Tuning a nanobody against a RelE/StbE family toxin

Our target is a bacterial toxin of the RelE/StbE family, the toxin half of an addiction module from Pseudomonadota.

Here is its sequence: MIVVWLQDALDDLDRNIDYIAERNPSAAVDQDELITDQVSAHANFPEMGRTGRMKTTRELVIQGTAFIAVYRVKKRYKIVEVIRLLHGNQQWP

The site is mostly helical. It runs from acidic D32, E33 and D37, past T36, Q38, S40, A41 and N44, to hydrophobic F45 and M48, with D14 and Q63 nearby.

We start from this nanobody: QVQLVESGGGLVQAGGSLRLSCAASGRTDNIVALGWFRQAPGKEREFVAVVLYRGDFTDYAHSVKGRFTISRDNAKNTVYLQMNSLKPEDTAVYYCAVLQLLEGRKNELYWGQGTQVTVSS

Predicted starting complex, target first:
């Protein structure tokens, strides 16, 4: 499946990675790679992740980070849409 | 392109063990994950196991959890599947799969040619 990051999710990623980079640039690279690698693997190896807080979405806990990817699967188009990237205690919606 | 060669399949009695190997060669940069799928005759190809290239994360299909173990050797670009306590329902062609991140945001999933595993009762 193809991964599509919606603008809100890209903004979440950039904000969180920039925050880390201000303090530890190498950690920011590591976290960015963990997030993108696991989202990509999940789109192609379907047993990863769990059901999300809302019935129309799913959540993938990003191992090795404090982040959760909120996504939805559009099977007809073979797309995984990343809706948000949340810090673990962040309230959403 | 990456090339994948599986080995280690064969005929085994129920309760037995096999170890599958898959060696990646050619273009092996930017590997994200390595895994195994299987396909029995007349069925869809199904996920078996995955390991991330980076970090220690693994995951398994429920039907093989506790019996199968995936591992990798990044220096050899090789992924392994240790299959224990084999059952007749494990009979399938087993396919190695490699996920690579290519230029831009392009994800490519590459497949081996498969190795037959047959479990007799």
């Amino acid at each position: 499946m193809i991964v599509v990051w919606l603008q809100d999710a890209l903004d979440d990623l950039d904000r969180n990675i920039d925050y880390i980079a201000e303090r530890n640039p190498s950690a920011a690279v590591d976290q960015d790679e963990l997030i993108t690698d696991q989202v990509s693997a999940h789109a192609n190896f379907p047993e990863m992740g769990r059901t999300g807080r809302m019935k129309t979405t799913r959540e993938l806990v990003i191992q090795g980070t404090a982040f959760i990817a909120v996504y939805r699967v559009k099977k007809r188009y073979k797309i995984v849409e990343v809706i948000r990237l949340l810090h673990g205690n962040q309230q959403w919606p | 392109q990456v090339q994948l060669v599986e080995s280690g399949g064969g005929l085994v009695q129920a309760g037995g063990s096999l170890r599958l190997s898959c060696a990646a060669s050619g273009r092996t940069d930017n590997i994200v994950a390595l895994g195994w799928f299987r396909q029995a005759p007349g069925k869809e190809r199904e996920f078996v196991a995955v390991v991330l290239y980076r970090g220690d994360f693994t995951d398994y299909a429920h039907s093989v959890k506790g019996r199968f173990t995936i591992s990798r050797d990044n220096a050899k670009n090789t992924v392994y599947l240790q299959m224990n306590s084999l059952k007749p329902e494990d009979t399938a062609v087993y396919y190695c799969a490699v996920l690579q991140l290519l230029e831009g945001r392009k994800n490519e999933l590459y497949w081996g040619q498969g190795t037959q595993v047959t479990v007799s009762s």

Numbering is sequential along each chain, with no antibody scheme. At the outset, the binder's CDR2 reaches the target's E33, Q38, M48 and Q63, its CDR3 lies along S40 to F45, and framework residues help surround F45. Every structure and every verdict on binding here comes from computation, with no experiment behind it. Mutations are always in the binder, and each mutant is compared with the parent sequence, the best design so far.

1. We begin in CDR3 with L99->N + N107->Y. L99 rests against the target's S40, A41 and N44, and N107 hydrogen bonds to S40. In this binder, the pair reduces predicted binding. The mutant cannot be placed reliably on the target, so we have no contacts to explain the loss, and we keep the parent.

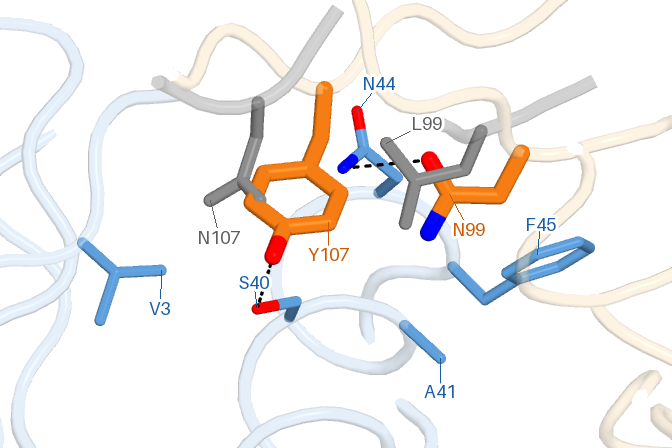
L99->N + N107->Y near the target's S40, A41 and N44, with old side chains gray, new ones orange and target residues blue. In every panel, a dashed line is a polar contact in that particular model; a bond that most other predictions lack is treated as absent in the text.

2. V32->A trims a CDR1 residue that touches the target's D37. With it, the binder is predicted to bind more tightly, and this becomes the parent sequence. Alanine still touches D37, while the binder's L101 now meets T36 and its N107 settles against S40. Perhaps the smaller side chain lets CDR3 sit closer.

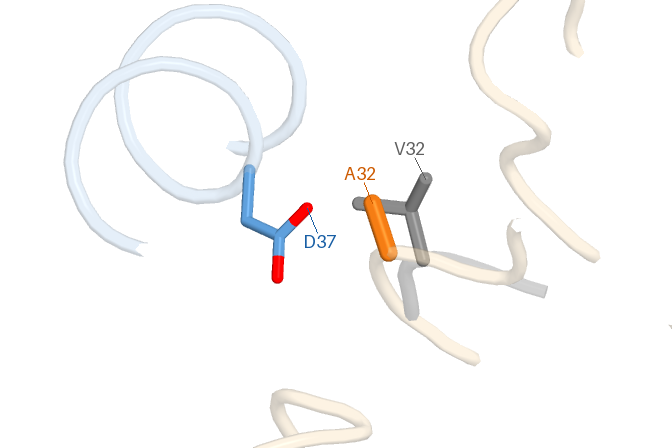
V32->A beside the target's D37.

3. In L52->M + L109->A, the CDR2 leucine contacts the target's Q38, and the CDR3 leucine contacts N44 and F45. As far as modelled binding goes, the pair is highly detrimental, and we discard it. No dependable bound structure emerges. Alanine may leave a hydrophobic gap at 109, but the methionine could also be responsible.

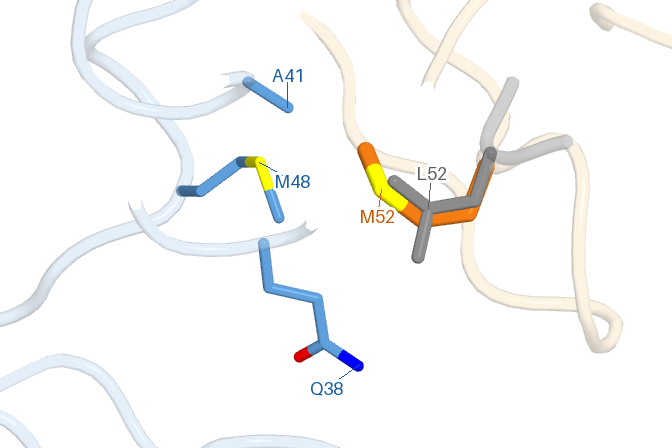
L52->M near the target's Q38, A41 and M48.

4. Now take R54->K + N107->Y. In this parent, R54 of CDR2 touches the target's E33 and forms a salt bridge with D37, while N107 touches S40 and hydrogen bonds to N44. The pair boosts predicted binding, and both mutations go forward. K54 pairs with E33. Y107 lies across T36, D37 and S40, hydrogen bonding to T36 and D37, backbone included. The binder's R105 also replaces L101 against T36. A broad ring with a polar tip plausibly suits this helix face, though lysine may share the credit. The tyrosine also appeared in mutant 1, so context matters.

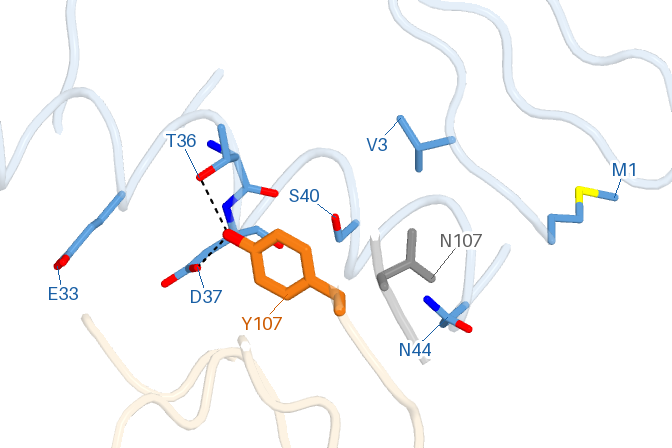
N107->Y among the target's T36, D37, S40 and N44.

5. L101->R changes a CDR3 residue that now has no lasting contact with the target. With it, the binder appears in the model to bind more tightly, giving us a new parent. R101 forms salt bridges with the target's E33 and D37. The likely reason is simple: an idle hydrophobic side chain becomes a positive charge within reach of two carboxylates.

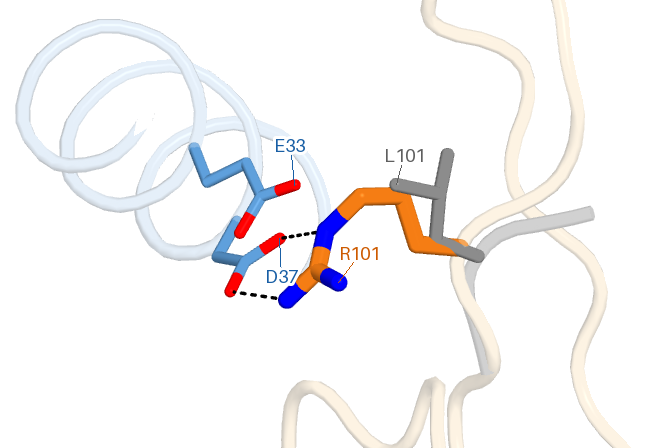
L101->R beside the target's E33 and D37.

6. Next comes L52->F + Y107->S. L52 touches the target's Q38, and Y107 holds T36, D37 and S40. For computed binding, the pair is detrimental, and the parent stays. F52 spreads over D37, Q38 and A41, and the binder's K54 gains a salt bridge to D30, but S107 offers only a hydrogen bond to S40. Those gains probably cannot replace the tyrosine's coverage.

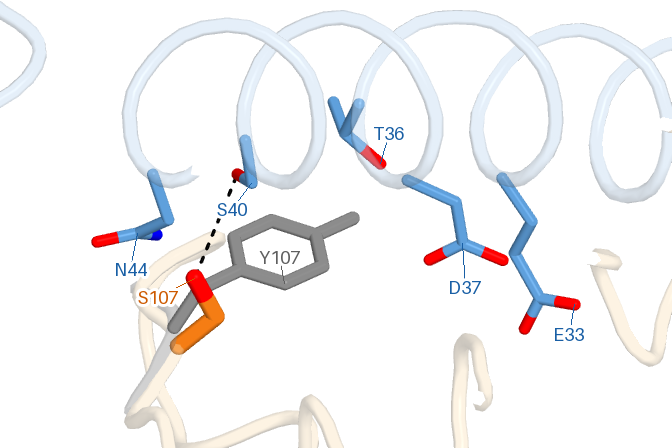
Y107->S near the target's T36, D37 and S40.

7. D59->N + Y107->L + L109->F alters the residues that meet, respectively, the target's M48, its T36 to S40 stretch, and F45. In this binder, the trio sharply reduces predicted binding and is dropped. The model finds no convincing way to dock it. Leucine lacks the tyrosine's hydroxyl, and phenylalanine might crowd position 109, but these are guesses.

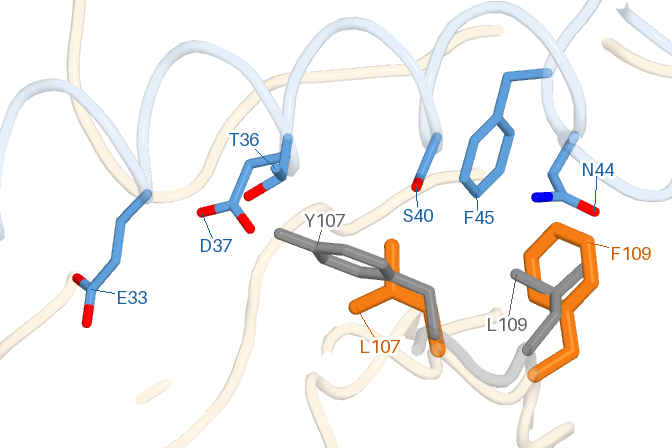
Y107->L + L109->F near the target's T36, D37, S40 and F45.

8. Consider R105->Q + L109->P. R105, in CDR3, lies against the target's L13 and T36 and forms salt bridges with D14 and D32, while L109 contacts F45. With these mutations, the binder is expected to bind far less tightly, so we keep the parent. Q105 loses hold of the target, and P109 only grazes N44. Losing both charge pairing and hydrophobic contact is the likely cost, and proline may also distort the loop.

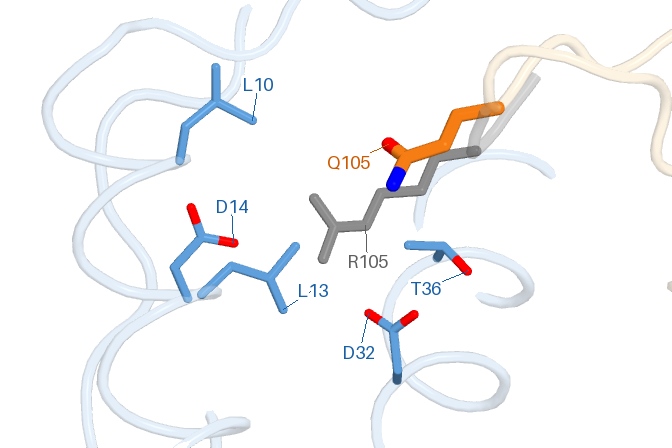
R105->Q near the target's L13, D14, D32 and T36.

9. F57->Q replaces a CDR2 ring that rests on the target's M48 and Q63. As far as predicted binding goes, it is about neutral, and we retain F57. Glutamine just brushes Q38 and Q63, which suggests that the ring's contacts contribute little.

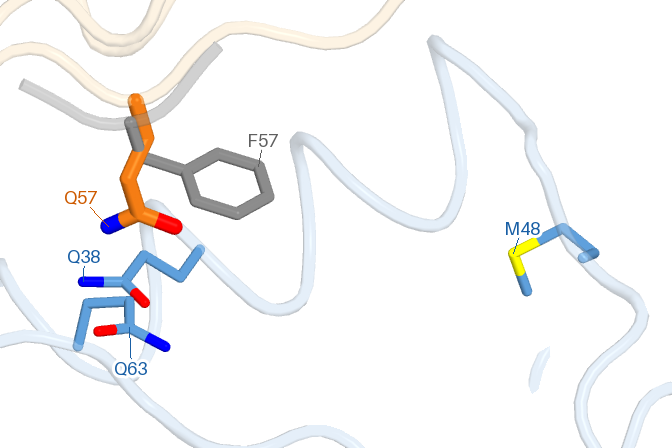
F57->Q near the target's Q38, M48 and Q63.

10. E103->G removes a CDR3 side chain with no stable target contact. In this binder, it does not appreciably alter computed binding, and the parent stands. Glycine makes no steady contact either, although the binder's R101 nestles against the target's D37. Position 103 seems to lie outside the working interface.

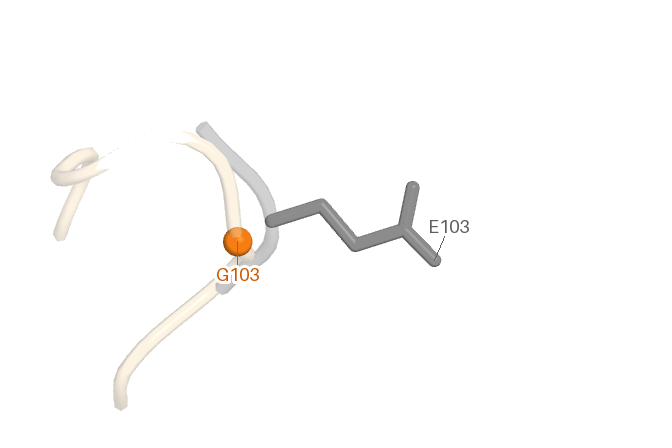
E103->G, with no target residue close enough to draw.

11. L109->H changes just the leucine that contacts the target's F45. With it, the binder is predicted to bind less tightly, and leucine stays. Histidine touches and hydrogen bonds to N44 but no longer meets F45. The position apparently suits a greasy side chain better than a polar ring, even one that gains a hydrogen bond.

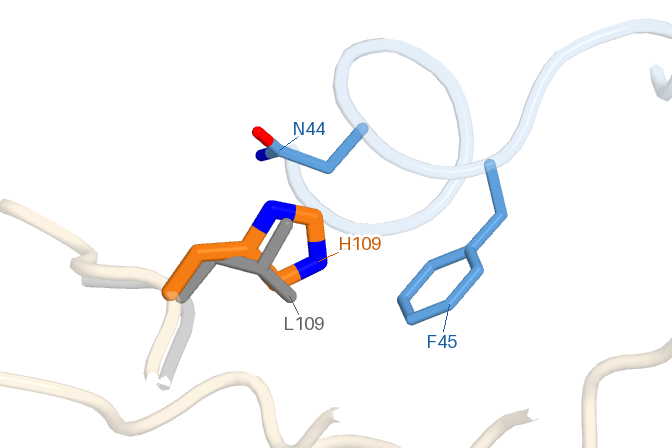
L109->H beside the target's N44 and F45.

12. L34->M + G55->V + L99->D spans all three CDRs. The binder's L34 skims the target's F45, G55 has no regular partner, and L99 lies against S40, A41 and N44. For modelled binding, the combination is beneficial, and all three enter the parent. M34 still only skims F45, V55 reaches Q63, and L109 adds contact with N44. D99 hydrogen bonds to S40, N44 and the backbone of A41. A short polar side chain plausibly matches these groups better than leucine does, but its share of the gain is unknown.

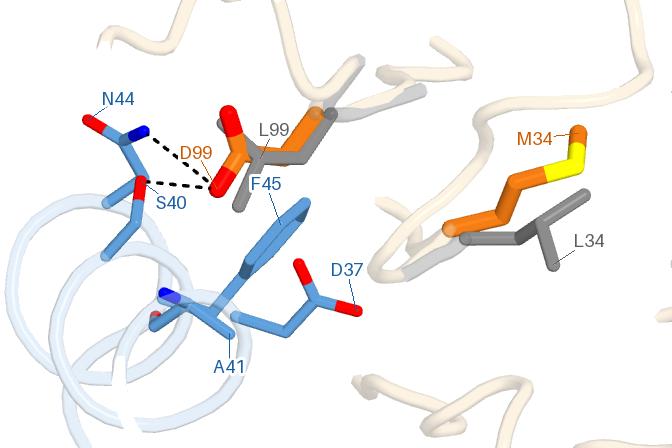
L99->D + L34->M near the target's S40, A41, N44 and F45.

13. In F57->R + D99->Y, the phenylalanine touches the target's Q63, and the aspartate makes the hydrogen bonds we just saw. The pair greatly reduces predicted binding and is set aside. R57 keeps Q63 and bonds to the backbone of V61. Y99 lies over S40 and A41, but hydrogen bonds only to the S40 backbone. Since position 57 tolerated glutamine, I suspect the bulky ring at 99, though arginine is untested alone.

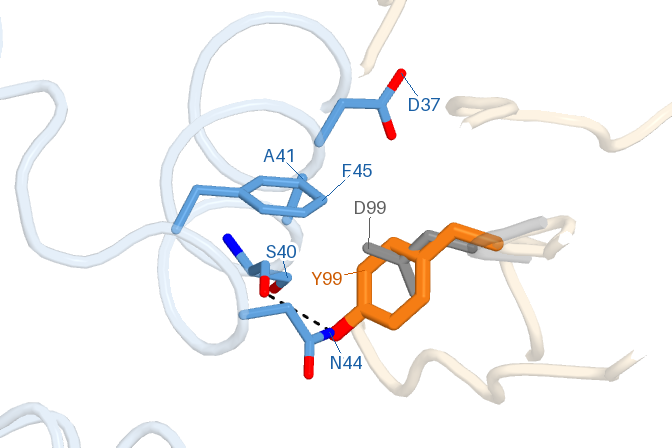
D99->Y near the target's S40, A41 and N44.

14. D99->N + Y107->G changes two residues that hydrogen bond along the target's helix, D99 from S40 to N44 and Y107 at T36 and D37. With these, the binder appears in the model to bind less tightly, and the parent is unchanged. N99 still bonds to S40 and N44, though not to the A41 backbone, while G107 scarcely reaches S40. The missing tyrosine is probably the larger loss.

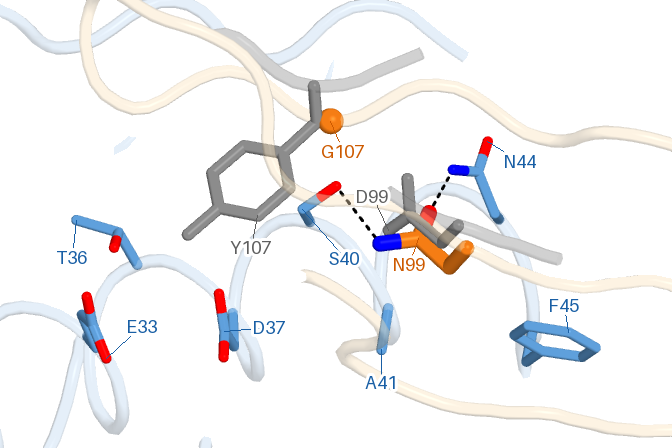
D99->N + Y107->G along the target's T36, D37, S40 and N44.

15. D59->E lengthens a CDR2 residue that now only grazes the target's M48. For predicted binding, this is essentially neutral, so D59 remains. Glutamate makes fuller contact with M48, but a carboxylate presumably gains little from a hydrophobic neighbour.

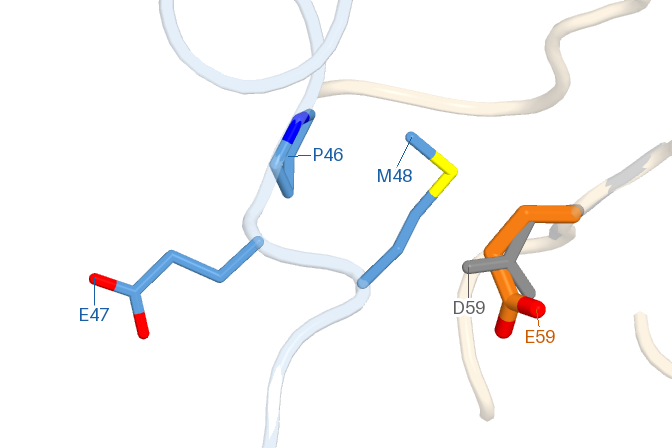
D59->E near the target's P46, E47 and M48.

16. G35->P + G104->R replaces two glycines. G35 in CDR1 is in faint contact with the target's F45, and G104 in CDR3 has no steady partner. In this binder, the pair boosts computed binding and joins the parent. P35 remains marginal, while R104 forms a salt bridge with the target's D32. The binder's framework F37 shifts from F45 to N44, and D99 loses its hydrogen bond to N44. The added charge pair is the clearest explanation, although proline could help by stiffening the backbone.

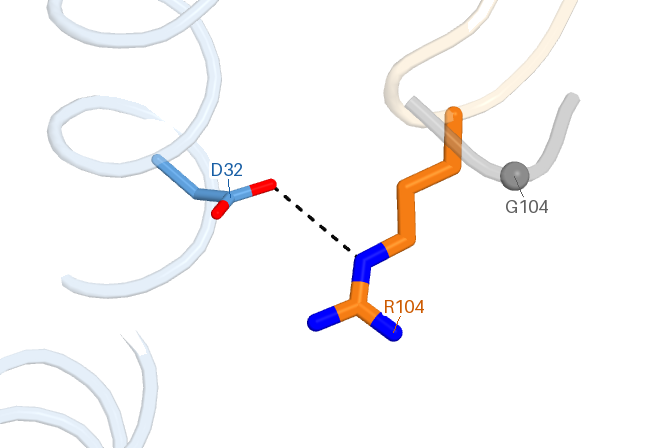
G104->R beside the target's D32.

17. R104->K + L109->V makes two conservative swaps. R104 pairs with the target's D32, and L109 now rests against N44. With them, the binder is expected to bind less tightly, and we keep neither. Both contacts survive, while the binder's packing around the target's F45 and M48 rearranges. The contacts do not clearly explain this loss.

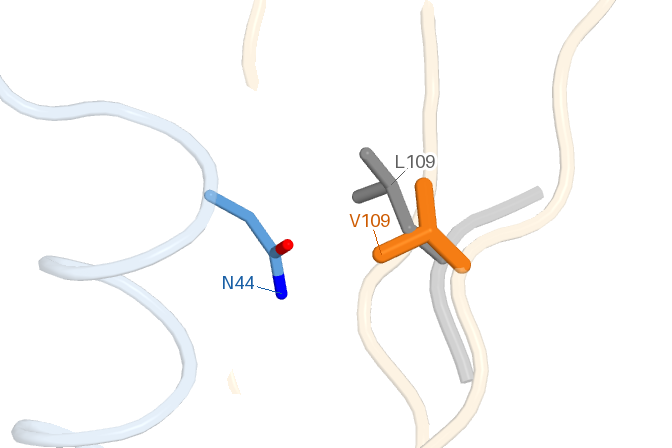
L109->V beside the target's N44.

18. Now try F57->W + D99->E + Y107->H. F57 touches the target's Q63, D99 bonds to S40 and the A41 backbone, and Y107 covers T36, D37 and S40. As far as modelled binding goes, the set is detrimental, and the parent holds. W57 keeps Q63, and E99 bonds to S40 and N44. H107 covers the same residues as tyrosine but hydrogen bonds only to D37. The binder's R105 loses both salt bridges, though R104 picks up D14. Small changes may have shifted the whole loop.

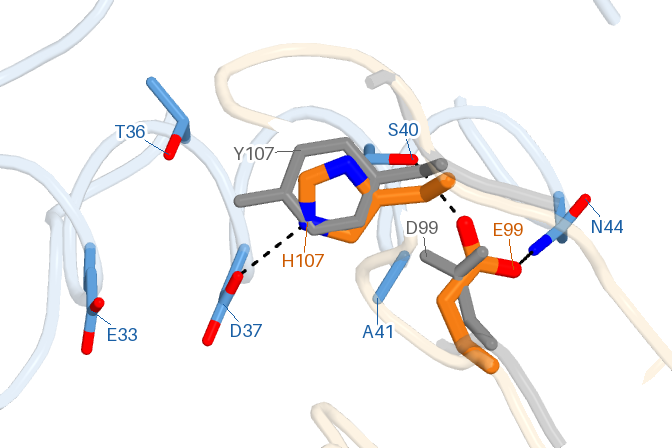
Y107->H + D99->E along the target's T36, D37, S40 and N44.

19. In R101->Y + Y107->V, the arginine pairs with the target's E33 and D37, and the tyrosine bonds to T36 and D37. In this binder, the pair severely reduces predicted binding and is not kept. No trustworthy complex is obtained, plausibly because two neighbouring holds on the helix vanish together.

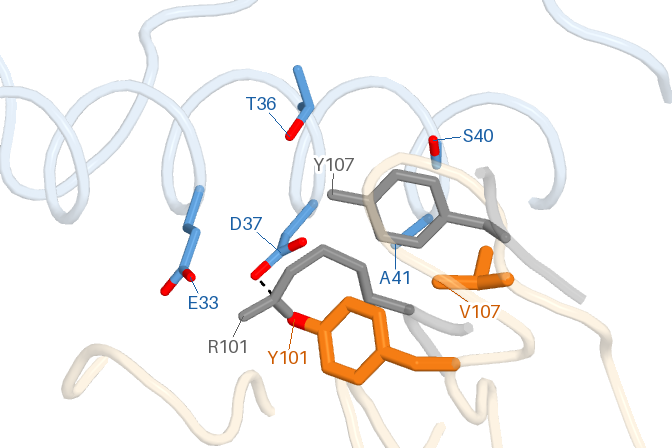
Y107->V + R101->Y near the target's E33, T36, D37 and S40.

The best design is therefore mutant 16, which carries V32->A + L34->M + G35->P + R54->K + G55->V + L99->D + L101->R + G104->R + N107->Y. It is predicted to bind far better than the starting nanobody, and its interface is modelled with confidence.

Its sequence is: QVQLVESGGGLVQAGGSLRLSCAASGRTDNIAAMPWFRQAPGKEREFVAVVLYKVDFTDYAHSVKGRFTISRDNAKNTVYLQMNSLKPEDTAVYYCAVDQRLERRKYELYWGQGTQVTVSS

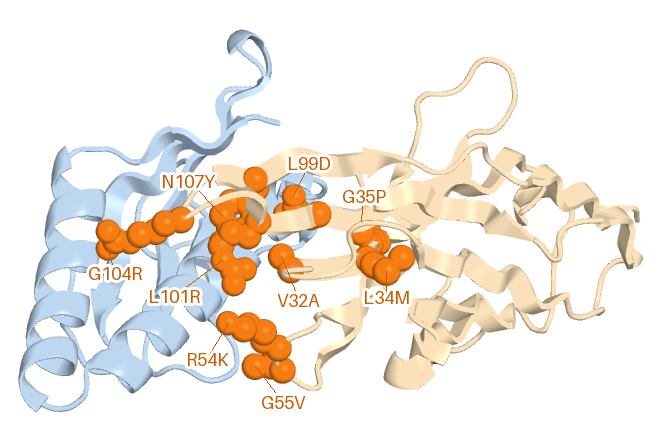
The final complex, with the target pale blue, the binder pale orange and side chains that differ from the start as orange spheres.

So what does this target want? The predictions favor positive charge facing its acidic residues: the binder's K54 and R101 at E33, R101 also at D37, R104 and R105 at D32, and R105 also at D14. Along the target's helix from T36 to A41, they favor tyrosine at binder position 107, a short hydrogen bond acceptor such as aspartate at 99, and a small alanine at 32. Toward the target's N44, F45 and M48, they favor leucine at 109, alongside the binder's hydrophobic F37, F47 and V50.

Binder positions 57, 59 and 103 each tolerate the single mutation tried there. The predictions argue against replacing Y107 or L109, removing the charge at 101 or 105, and putting a large ring at 99. Of those warnings, only histidine at 109 is tested alone, and the rest are inferred from combined mutations.